How does an antibody take hold of antibiotic biosynthesis monooxygenase from a Flavobacteriales bacterium? The target, possibly one domain of a longer protein, reads:

Target: MFAKTPKPPYFTVVFTSQRTRVEEGYTEMNDSLWNDAQKLGGFLGSESLRNEDGFGVTVLYFKDMETIQEWSKYQKHLRTKEMGKRKWYEGYRVRIGKVEREYGMG

The binder is an antibody Fv, a heavy and a light variable domain, numbered sequentially along each chain:

Starting design: VH: DVQLKQSGSSLVQPSQSLSVTCTVSGFSLSRYFIHWVRQSPGKGLEWLGVIYSDDDIRYNAAFISRLSITKDNSKSQVFFKMNSLQARDTAIYYCARLERKPPSGYRGDYWGQGTSVTVSS VL: DIQVTQTPSSLSASLGGKVTITCKTSQDIVSNLAWYQHKPGKGPRLLIHYADDLQPGIPSRFSGSGSGRDYSFSISNLEPEDIATYYCLQLYGRFTFGGGTKLEIK

Predicted starting complex, target first:
């Protein structure tokens, strides 16, 4: 399902990653990140897909950079506690962009 | 099936405290938030506060000095306490699982049955 | 905290008619607004979420619109069962209900 976003401008955070095969604790971590985003009124939704080989994309939508910064404070704290156990990702990229225009069908 | 069941109704004397227990089933308190709302004749619906999945809490500013929300994830229970009740606090008190942002496939609201509280004047 | 001004406080309208209720917020809430119906002896009933998303099972004669700080809710083809009090709820920050609109059918 498509995220329901307001008229631009707004911001994206694009998280691309390669998973390992380790599943232990991943659902709990992922739920925690989603719950932190849900606390923020400026979180506009997300879209996510992961293939069978473990490569995936999550696009998060935010009202402004302030909201992204608030959300990253939660992530930074969680990552600090998990830094010694890098078990879920072989690698990832985070790209932050501004959406100036949108159009679509359906 | 998602359910929220609340402890029973009370008659309360002025300046006494209210305690309501909300017991949930069909979902985990470690993954969902529980809100508290009241409905009164004088003010209609009022939001009172929320306890988040990580035990973080936000209260309505008008109630923060006399309101306490806690929970026990292992018992699937949320505890609501309000102190110093007055006649104007007569209301039906609800716990609810509400969502701020619909995901793909919005899951809807789930409300407890309500706890009727009467404060004698 | 975010102030919510709901107008009007009461309405009287004819069967088959149309009514519109508005909610204005003190800041941009990015469509984080819901509409509830409340009838005596029953709990609140969610009608519309995220400004214009009609809940499953709610008749299409109910509708919502708006963005930013200005939101509207309409009922067309009014029926006797629509006698109720209607509330908006802003969901961006700490939640705030509007003051309510008591609808009567004459």
């Amino acid at each position: 399902m498509f995220a329901k976003t307001p008229k631009p401008p707004y911001f994206t955070v694009v998280f691309t990653s390669q998973r390992t095969r380790v599943e232990e604790g991943y659902t709990e971590m992922n739920d925690s990140l989603w719950n932190d985003a849900q606390k923020l009124g400026g979180f506009l939704g997300s879209e996510s897909l992961r293939n069978e080989d473990g490569f995936g994309v999550t696009v998060l939508y935010f009202k402004d950079m302030e909201t992204i910064q608030e959300w990253s404070k939660y992530q930074k704290h969680l990552r600090t506690k998990e830094m010694g156990k890098r078990k879920w990702y072989e690698g990832y990229r985070v790209r932050i962009g501004k959406v100036e225009r949108e159009y679509g069908m359906g | 099936d998602v359910q929220l069941k609340q402890s029973g109704s009370s008659l309360v004397q002025p300046s006494q405290s209210l305690s309501v227990t909300c017991t949930v089933s069909g979902f985990s308190l470690s993954r969902y938030f529980i809100h508290w709302v009241r409905q009164s004749p004088g003010k209609g619906l009022e939001w009172l506060g929320v306890i988040y999945s990580d035990d973080d809490i936000r209260y309505n500013a008008a109630f923060i000095s006399r309101l306490s929300i806690t929970k026990d994830n292992s018992k699937s229970q949320v505890f609501f306490k309000m102190n110093s009740l007055q006649a104007r606090d007569t209301a039906i008190y609800y716990c609810a699982r509400l969502e701020r942002k619909p995901p793909s496939g919005y899951r809807g609201d789930y409300w407890g049955q309500g706890t009727s509280v009467t404060v004698s004047s | 905290d975010i102030q919510v001004t709901q107008t009007p406080s009461s309405l009287s309208a004819s069967l088959g008619g149309k009514v519109t209720i508005t909610c204005k917020t003190s800041q941009d809430i990015v469509s984080n607004l819901a509409w509830y119906q409340h009838k005596p002896g029953k709990g609140p009933r969610l009608l519309i979420h995220y400004a214009d998303d009609l809940q499953p099972g709610i008749p299409s004669r109910f509708s919502g619109s708006g963005s930013g700080r200005d939101y509207s809710f309409s009922i067309s083809n009014l029926e006797p069962e629509d006698i109720a009090t209607y509330y908006c709820l802003q969901l961006y920050g700490r939640f705030t209900f509007g003051g309510g609109t008591k609808l009567e059918i004459k």

The structures here, and the verdicts on every change, come from computation; nothing was measured at the bench.

Where does the starting design sit? The heavy chain covers a helical stretch of the target. In its first binding loop, CDR-H1, heavy Arg31 forms a salt bridge with target Asp31, and heavy Phe33 rests on target Asn35 and Gln38. In CDR-H2, heavy Tyr52 lies against target Lys39, heavy Ser53 hydrogen-bonds target Asn35, and heavy Asp54 and Asp56 both pair with Lys39. In CDR-H3, heavy Arg100 reaches the target backbone at Leu40 and Phe43. The light chain holds the neighboring loops: its Tyr50, Asp52 and Asp53 gather around target Lys4, while its Tyr92 covers Gly41, Gly42 and Lys63. This design is the first template, the running best against which each round is compared.

## Round 1: heavy 30, 52 and 53

What happens with three mild substitutions in the heavy chain: serine 30 to threonine, tyrosine 52 to phenylalanine and serine 53 to threonine? The variant is predicted to bind about as well, so the template stays. Phe52 still lies on target Lys39, and Thr53 keeps serine's hydrogen bond to Asn35 while adding contact with it. Thr30 only grazes Asn35, and heavy Arg31 loses a backbone hydrogen bond there. The likely reason for so little change is that the new side chains closely resemble the old.

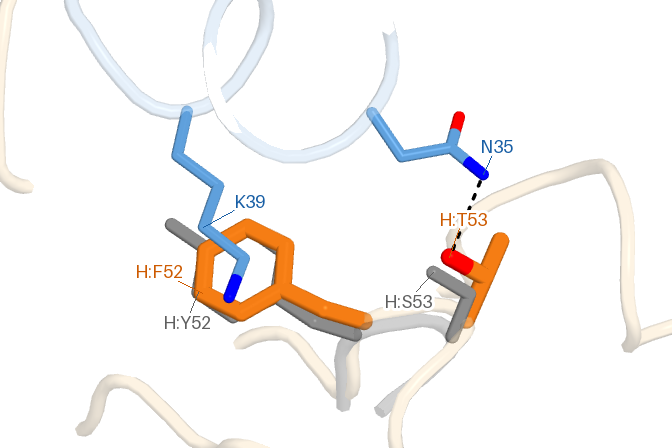
Heavy serine 53 to threonine and tyrosine 52 to phenylalanine, with the old side chains in gray, the new in orange, and target Asn35 and Lys39 in blue. Only one of the repeated predictions is pictured each time, with dashes for its possible hydrogen bonds; a bond that most other predictions lack is treated as absent in the text.

## Round 2: heavy 31 and 52, light 50

Can the heavy chain take arginine 31 to lysine and tyrosine 52 to lysine while the light chain takes tyrosine 50 to leucine? This one is predicted to bind far worse, and the template stands. The model finds no placement it trusts, so the new contacts can't be read. At stake were Arg31's salt bridge with target Asp31, Tyr52's contact with Lys39, and light Tyr50's hold on Lys4. Lysine 52 would bring positive charge toward Lys39, which may contribute, but the three effects can't be separated.

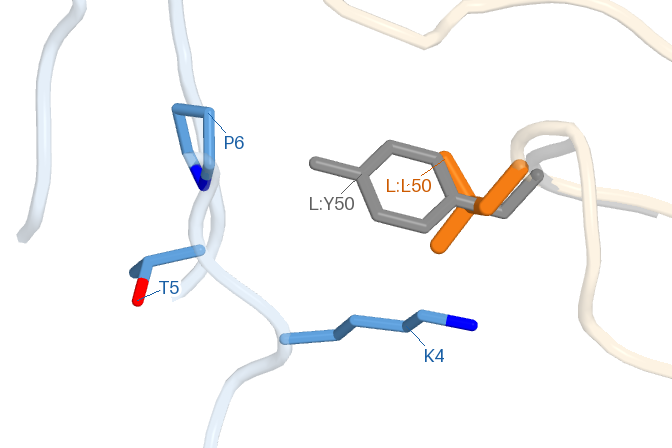
Light tyrosine 50 to leucine, with the variant laid onto the earlier pose, near target Lys4, Thr5 and Pro6.

## Round 3: heavy 33 and 52, light 92

What if heavy phenylalanine 33 becomes tyrosine, heavy tyrosine 52 becomes glutamine, and light tyrosine 92 becomes leucine? Again the variant is predicted to bind far worse, leaving the template unchanged. In the template, Phe33 touches target Asn35 and Gln38, Tyr52 touches Lys39, and light Tyr92 spans Gly41, Gly42 and Lys63. No reliable pose shows what replaces them. Two aromatic rings are gone, a plausible cause, though heavy 33 may share the blame.

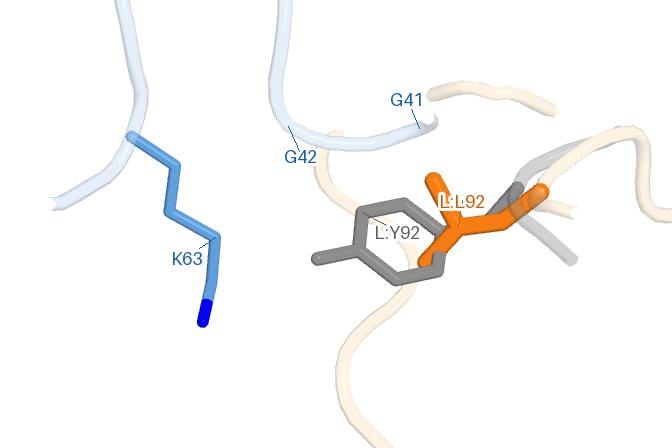
Light tyrosine 92 to leucine, with the variant laid onto the earlier pose, near target Gly41, Gly42 and Lys63.

## Round 4: heavy 56, light 31

Does one extra carbon matter? Take heavy aspartate 56 to glutamate, together with light serine 31 to asparagine. The pair is predicted to bind better and becomes the template. Glu56, in CDR-H2, keeps the salt bridge with target Lys39 and adds a hydrogen bond to Tyr74. Light position 31, in CDR-L1, has no steady target contact before or after. Glutamate's greater length may explain the added reach, but the substitutions were not tested apart.

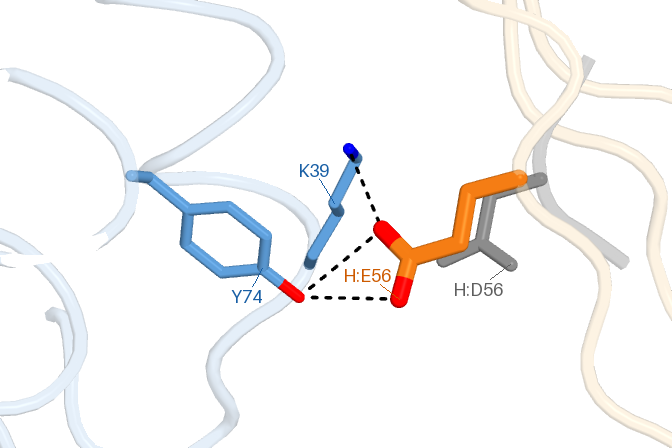
Heavy aspartate 56 to glutamate, with target Lys39 and Tyr74.

## Round 5: heavy 101, light 50

Could a large aromatic side chain serve CDR-H3 better? Heavy lysine 101 goes to tryptophan, and light tyrosine 50 goes to glutamate. The result is predicted to bind worse, so the template holds. Trp101 gains broad contact with target Trp34, Gln38, Phe43, Leu44 and Gly45, and heavy Arg100 gains backbone hydrogen bonds. Yet Lys101's own hydrogen bonds, to the backbone of Lys4 and Leu44 and to Gln38, disappear. Light Glu50 keeps only a hydrogen bond from its own backbone to Lys4, and light Tyr92 loses one with Gly41. Perhaps the added packing doesn't repay the lost polar contacts.

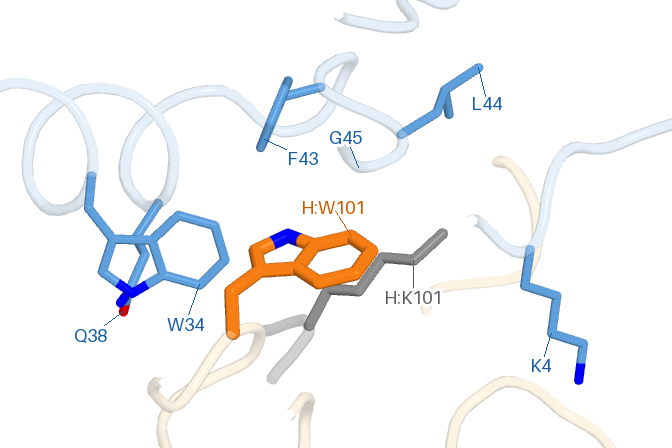
Heavy lysine 101 to tryptophan, with target Lys4, Trp34, Gln38, Phe43, Leu44 and Gly45.

## Round 6: heavy 54, light 92

Is heavy Asp54 a help or a hindrance, given that it sits near target Asp36 as well as Lys39? The round makes heavy aspartate 54 serine and light tyrosine 92 glutamine. The variant is predicted to bind far worse, and the template remains. Serine has no charge to pair with Lys39, which may outweigh any relief from Asp36. Light Tyr92's broad contact with Gly41, Gly42 and Lys63 is also at risk. Without a trustworthy pose, the shares stay unknown.

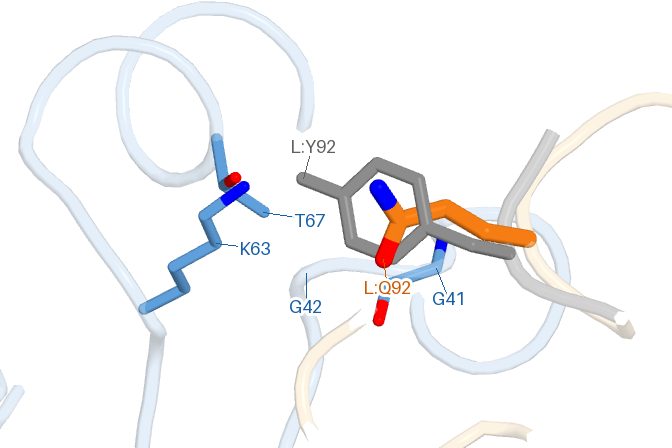
Light tyrosine 92 to glutamine, near target Gly41, Gly42, Lys63 and Thr67.

## Round 7: heavy 33, 53 and 108

What does leucine do on the helix? Heavy phenylalanine 33 and serine 53 both become leucine, and heavy glycine 108 becomes serine. This trio is predicted to bind better and becomes the template. Leu33 exchanges contact with target Asn35 for Trp34 while keeping Gln38. Leu53 covers Asp31, Trp34 and Asn35, and its backbone hydrogen-bonds Asn35. Ser108 has no steady contact. The pose shifts, bringing heavy Tyr52 onto Asn35 and Gln38, although some contacts elsewhere are lost. Nonpolar leucines probably suit the face of Trp34, but the gain belongs to the set.

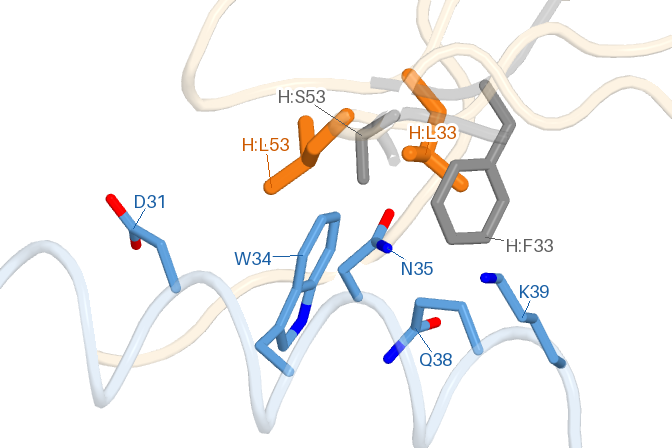
Heavy phenylalanine 33 to leucine and serine 53 to leucine, with target Asp31, Trp34, Asn35, Gln38 and Lys39.

## Round 8: heavy 53, 101 and 107

How much side chain do heavy positions 53 and 101 need? Leucine 53 becomes alanine, lysine 101 becomes valine, and arginine 107 becomes glutamine. The variant is predicted to bind worse, and the template stays put. Ala53 merely brushes target Asn35, whereas Leu53 also covered Asp31 and Trp34. Val101 loses a salt bridge with Asp31 and contact with Trp34. Position 107 touches nothing steadily either way. The pose moves, and heavy Arg100 finds new partners around Ala37, Leu40 and Gly41. Alanine's small size is one likely factor among several.

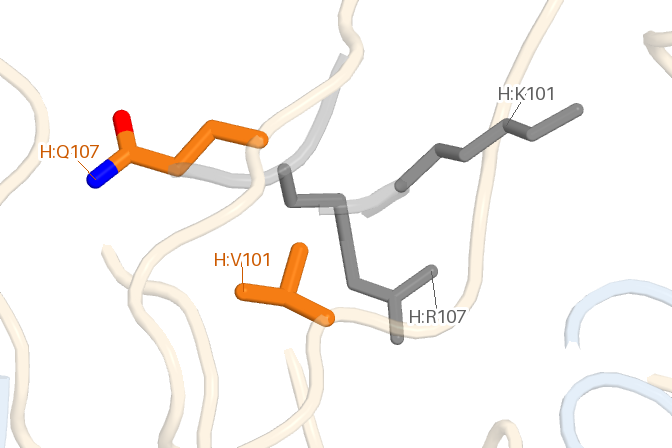
Heavy lysine 101 to valine and arginine 107 to glutamine, with the old binder laid onto the new pose and no target residue close enough to be drawn.

## Round 9: heavy 31 and 56

Can the heavy chain give up two charges, with arginine 31 to isoleucine and glutamate 56 to alanine? It is predicted to bind far worse, so the template is kept. Arg31 pairs with target Asp31, and Glu56 with Lys39. Neither replacement can form a salt bridge, the simplest explanation on offer. The model has no dependable pose for the variant, and the two losses can't be weighed separately.

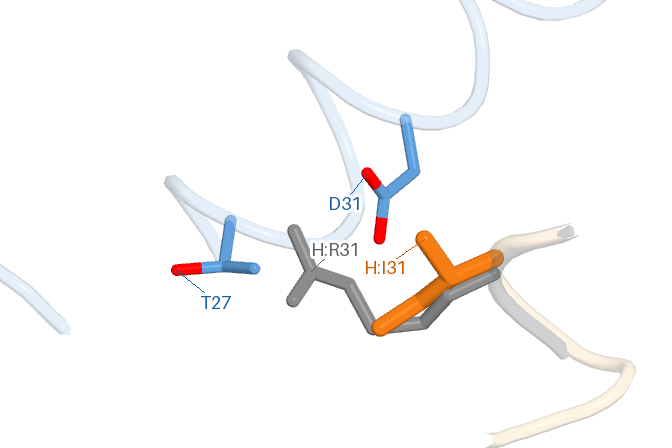
Heavy arginine 31 to isoleucine, with the variant laid onto the earlier pose, near target Thr27 and Asp31.

## Round 10: heavy 52 and 53

Would an aromatic ring work just as well one position along? Heavy tyrosine 52 becomes proline, and heavy leucine 53 becomes tyrosine. The swap is predicted to bind far worse, and the template survives. Tyr52 had been lying across target Asn35, Gln38 and Lys39, and Leu53 across Asp31, Trp34 and Asn35. The new arrangement can't be modeled with confidence. Losing the ring at 52 may hurt, but tyrosine at 53 could be equally responsible.

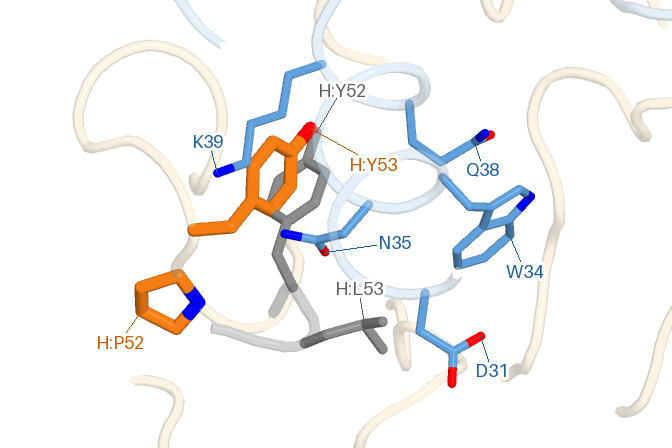
Heavy leucine 53 to tyrosine and tyrosine 52 to proline, with the variant laid onto the earlier pose, near target Asp31, Trp34, Asn35, Gln38 and Lys39.

## Round 11: heavy 33, light 53

What if heavy leucine 33 becomes threonine while light aspartate 53 becomes alanine? The combination is predicted to bind far worse, and the template is unchanged. Thr33 makes a hydrogen bond to target Asn35 but gives up Trp34 and Gln38. Light Ala53, in CDR-L2, loses the salt bridge with Lys4. The pose shifts too, and heavy Leu53 leaves Trp34. An uncharged alanine can't replace that salt bridge, though the change at 33 may matter as much.

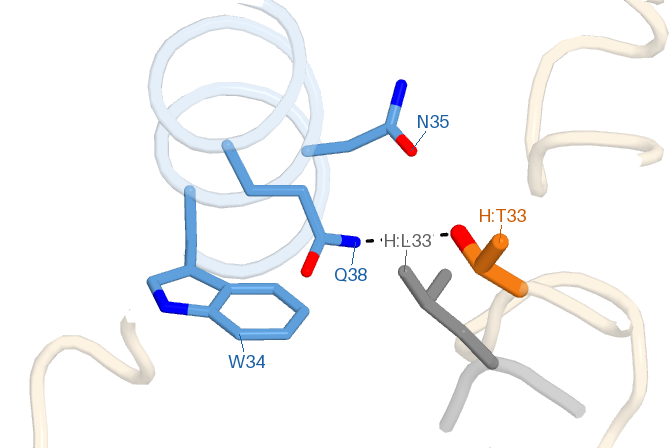
Heavy leucine 33 to threonine, with target Trp34, Asn35 and Gln38.

## Round 12: heavy 102 and 105

Can CDR-H3 reach for more of the target, with heavy proline 102 to glutamine and glycine 105 to leucine? Despite new contacts, the variant is predicted to bind far worse, and the template stands. Gln102 hydrogen-bonds target Ser46, and Leu105 rests on Met1, where the old residues made only glancing contact. In exchange, heavy Glu99 leaves Trp34 and heavy Lys101 loses its salt bridge with Asp31. That lost charge pairing may count for more than the gains.

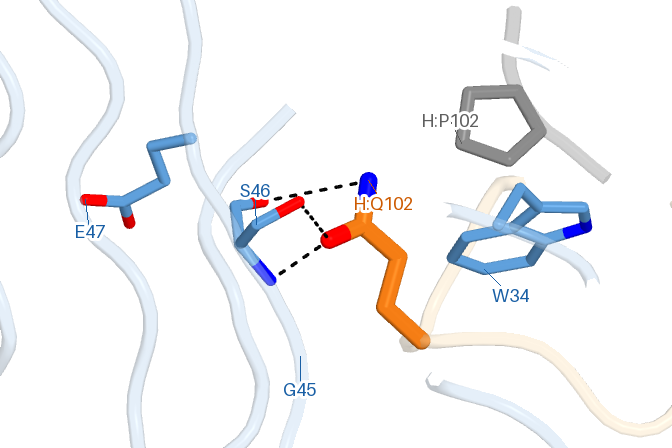
Heavy proline 102 to glutamine, with the old binder laid onto the new pose, near target Trp34, Gly45, Ser46 and Glu47.

## Round 13: heavy 101 and 109

Does valine fare differently at heavy 101 in other company? Here lysine 101 becomes valine and aspartate 109 becomes leucine. The pair is predicted to bind far worse, so the template persists. Val101 settles against target Phe43 and Leu44, with a backbone hydrogen bond to Gln38, and heavy Arg100 gains contacts around Leu40, Gly41 and Phe43. But Lys101's salt bridge with Asp31 is gone, and valine has no charge to restore it. Position 109 has no steady contact in either design, so its part is unclear.

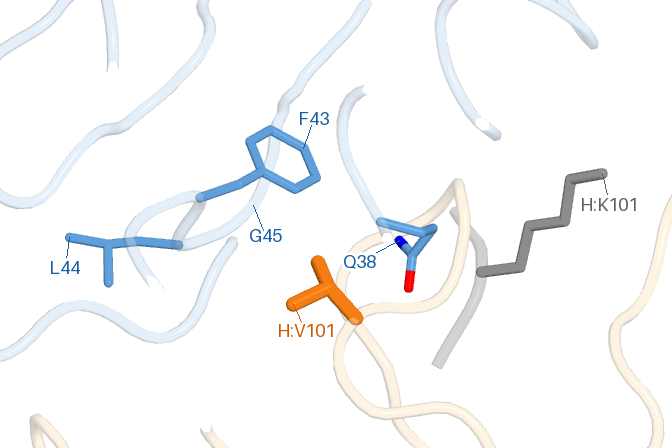
Heavy lysine 101 to valine, with the old binder laid onto the new pose, near target Gln38, Phe43, Leu44 and Gly45.

## Round 14: heavy 100, light 32

Is the long arginine still needed in CDR-H3? Heavy arginine 100 becomes serine, and light asparagine 32 becomes lysine. Together they are predicted to bind better, and they enter the template. In the current pose Arg100 had only skimmed target Trp34, and Ser100 does the same. Light Lys32, in CDR-L1, hydrogen-bonds the backbone of Gly41 and Phe43, where asparagine had barely met Gly41. Lysine's longer side chain probably helps it reach, although the round doesn't isolate its effect.

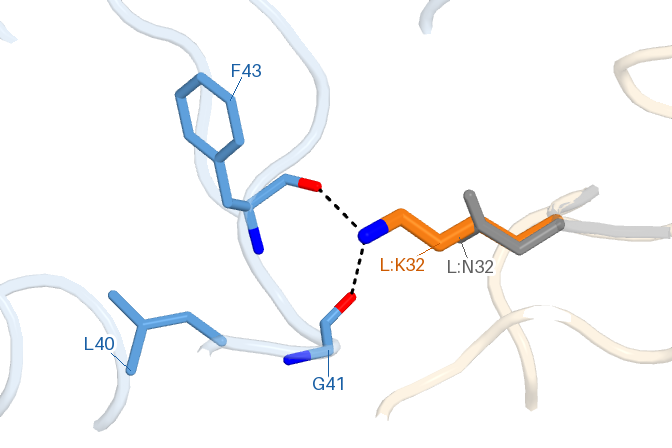
Light asparagine 32 to lysine, with target Leu40, Gly41 and Phe43.

## Round 15: heavy 33, 105 and 106

Can a charged residue replace heavy Leu33 if CDR-H3 gains an aromatic one? Leucine 33 becomes arginine, glycine 105 becomes tyrosine, and tyrosine 106 becomes histidine. The variant is predicted to bind worse, and the template stays. Tyr105 gains contact with target Trp34 and hydrogen bonds to Ser46, but Arg33 keeps only Gln38. Heavy Leu53 also loses Trp34, and heavy Arg58 leaves Lys39. Position 106 has no steady contact before or after. Charged arginine may suit the spot beside Trp34 less well than leucine.

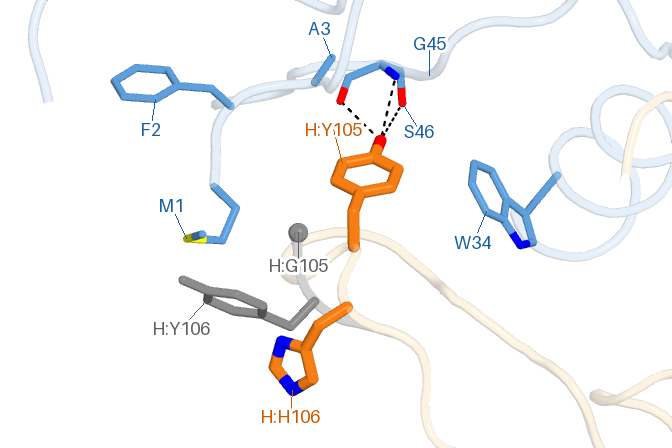
Heavy glycine 105 to tyrosine and tyrosine 106 to histidine, with target Met1, Phe2, Ala3, Trp34, Gly45 and Ser46.

## Round 16: heavy 52 and 106

What if heavy tyrosine 52 becomes arginine and heavy tyrosine 106 becomes glycine? This version is predicted to bind far worse, and the template holds. Tyr52 touches target Asn35, Gln38 and Lys39; Tyr106 touches nothing steadily. Arginine brings positive charge toward Lys39, a reasonable suspect, but there is no reliable pose to confirm it and glycine 106 may contribute.

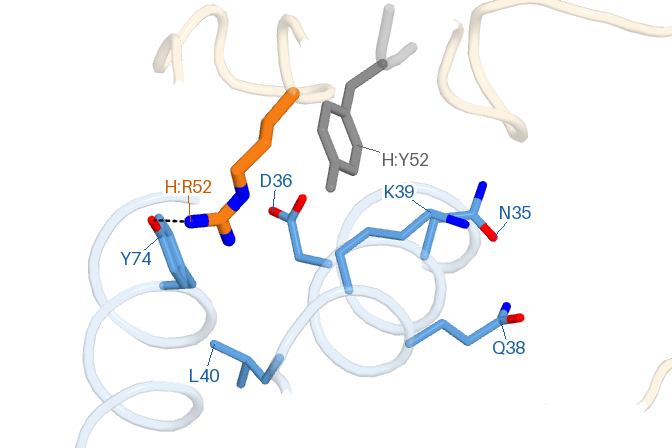
Heavy tyrosine 52 to arginine, near target Asn35, Asp36, Gln38, Lys39, Leu40 and Tyr74.

## The design that remains

Which design is the overall best? It is the template from round 14, predicted to bind far better than the starting design. It carries heavy Leu33, Leu53, Glu56, Ser100 and Ser108, with light Asn31 and Lys32.

Final design: VH: DVQLKQSGSSLVQPSQSLSVTCTVSGFSLSRYLIHWVRQSPGKGLEWLGVIYLDDEIRYNAAFISRLSITKDNSKSQVFFKMNSLQARDTAIYYCARLESKPPSGYRSDYWGQGTSVTVSS VL: DIQVTQTPSSLSASLGGKVTITCKTSQDIVNKLAWYQHKPGKGPRLLIHYADDLQPGIPSRFSGSGSGRDYSFSISNLEPEDIATYYCLQLYGRFTFGGGTKLEIK

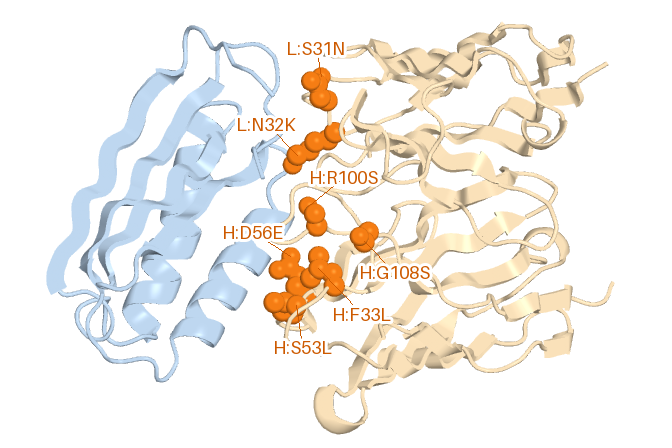
The whole final complex, with the target in pale blue, the binder in pale orange, and side chains that differ from the start as orange spheres.

So what does this target want from a binder? Every round combined substitutions, so these are leanings of the predictions, not proven rules. Around target Trp34 and Asn35, they favor leucine at heavy 33 and 53; the designs with threonine or arginine at 33, or alanine or tyrosine at 53, all fared worse. At heavy 52, they favor an aromatic side chain against Lys39: phenylalanine came out level in its round, while lysine, glutamine, proline and arginine all appeared in much weaker designs.

Charge should complement the target. The predictions favor keeping arginine at heavy 31 and lysine at heavy 101 near Asp31, acids at heavy 54 and 56 near Lys39, and aspartate at light 53 near Lys4. On the light chain, they also favor tyrosine at 50 and 92, and lysine at 32 to reach the backbone of Gly41 and Phe43.

What is best avoided? Removing these charges, placing positive charge at heavy 52, and trading established contacts for new ones in CDR-H3. Rounds 5, 12, 13 and 15 all gained contacts there and were still predicted to bind worse: a longer list of contacts is not, by itself, a better interface.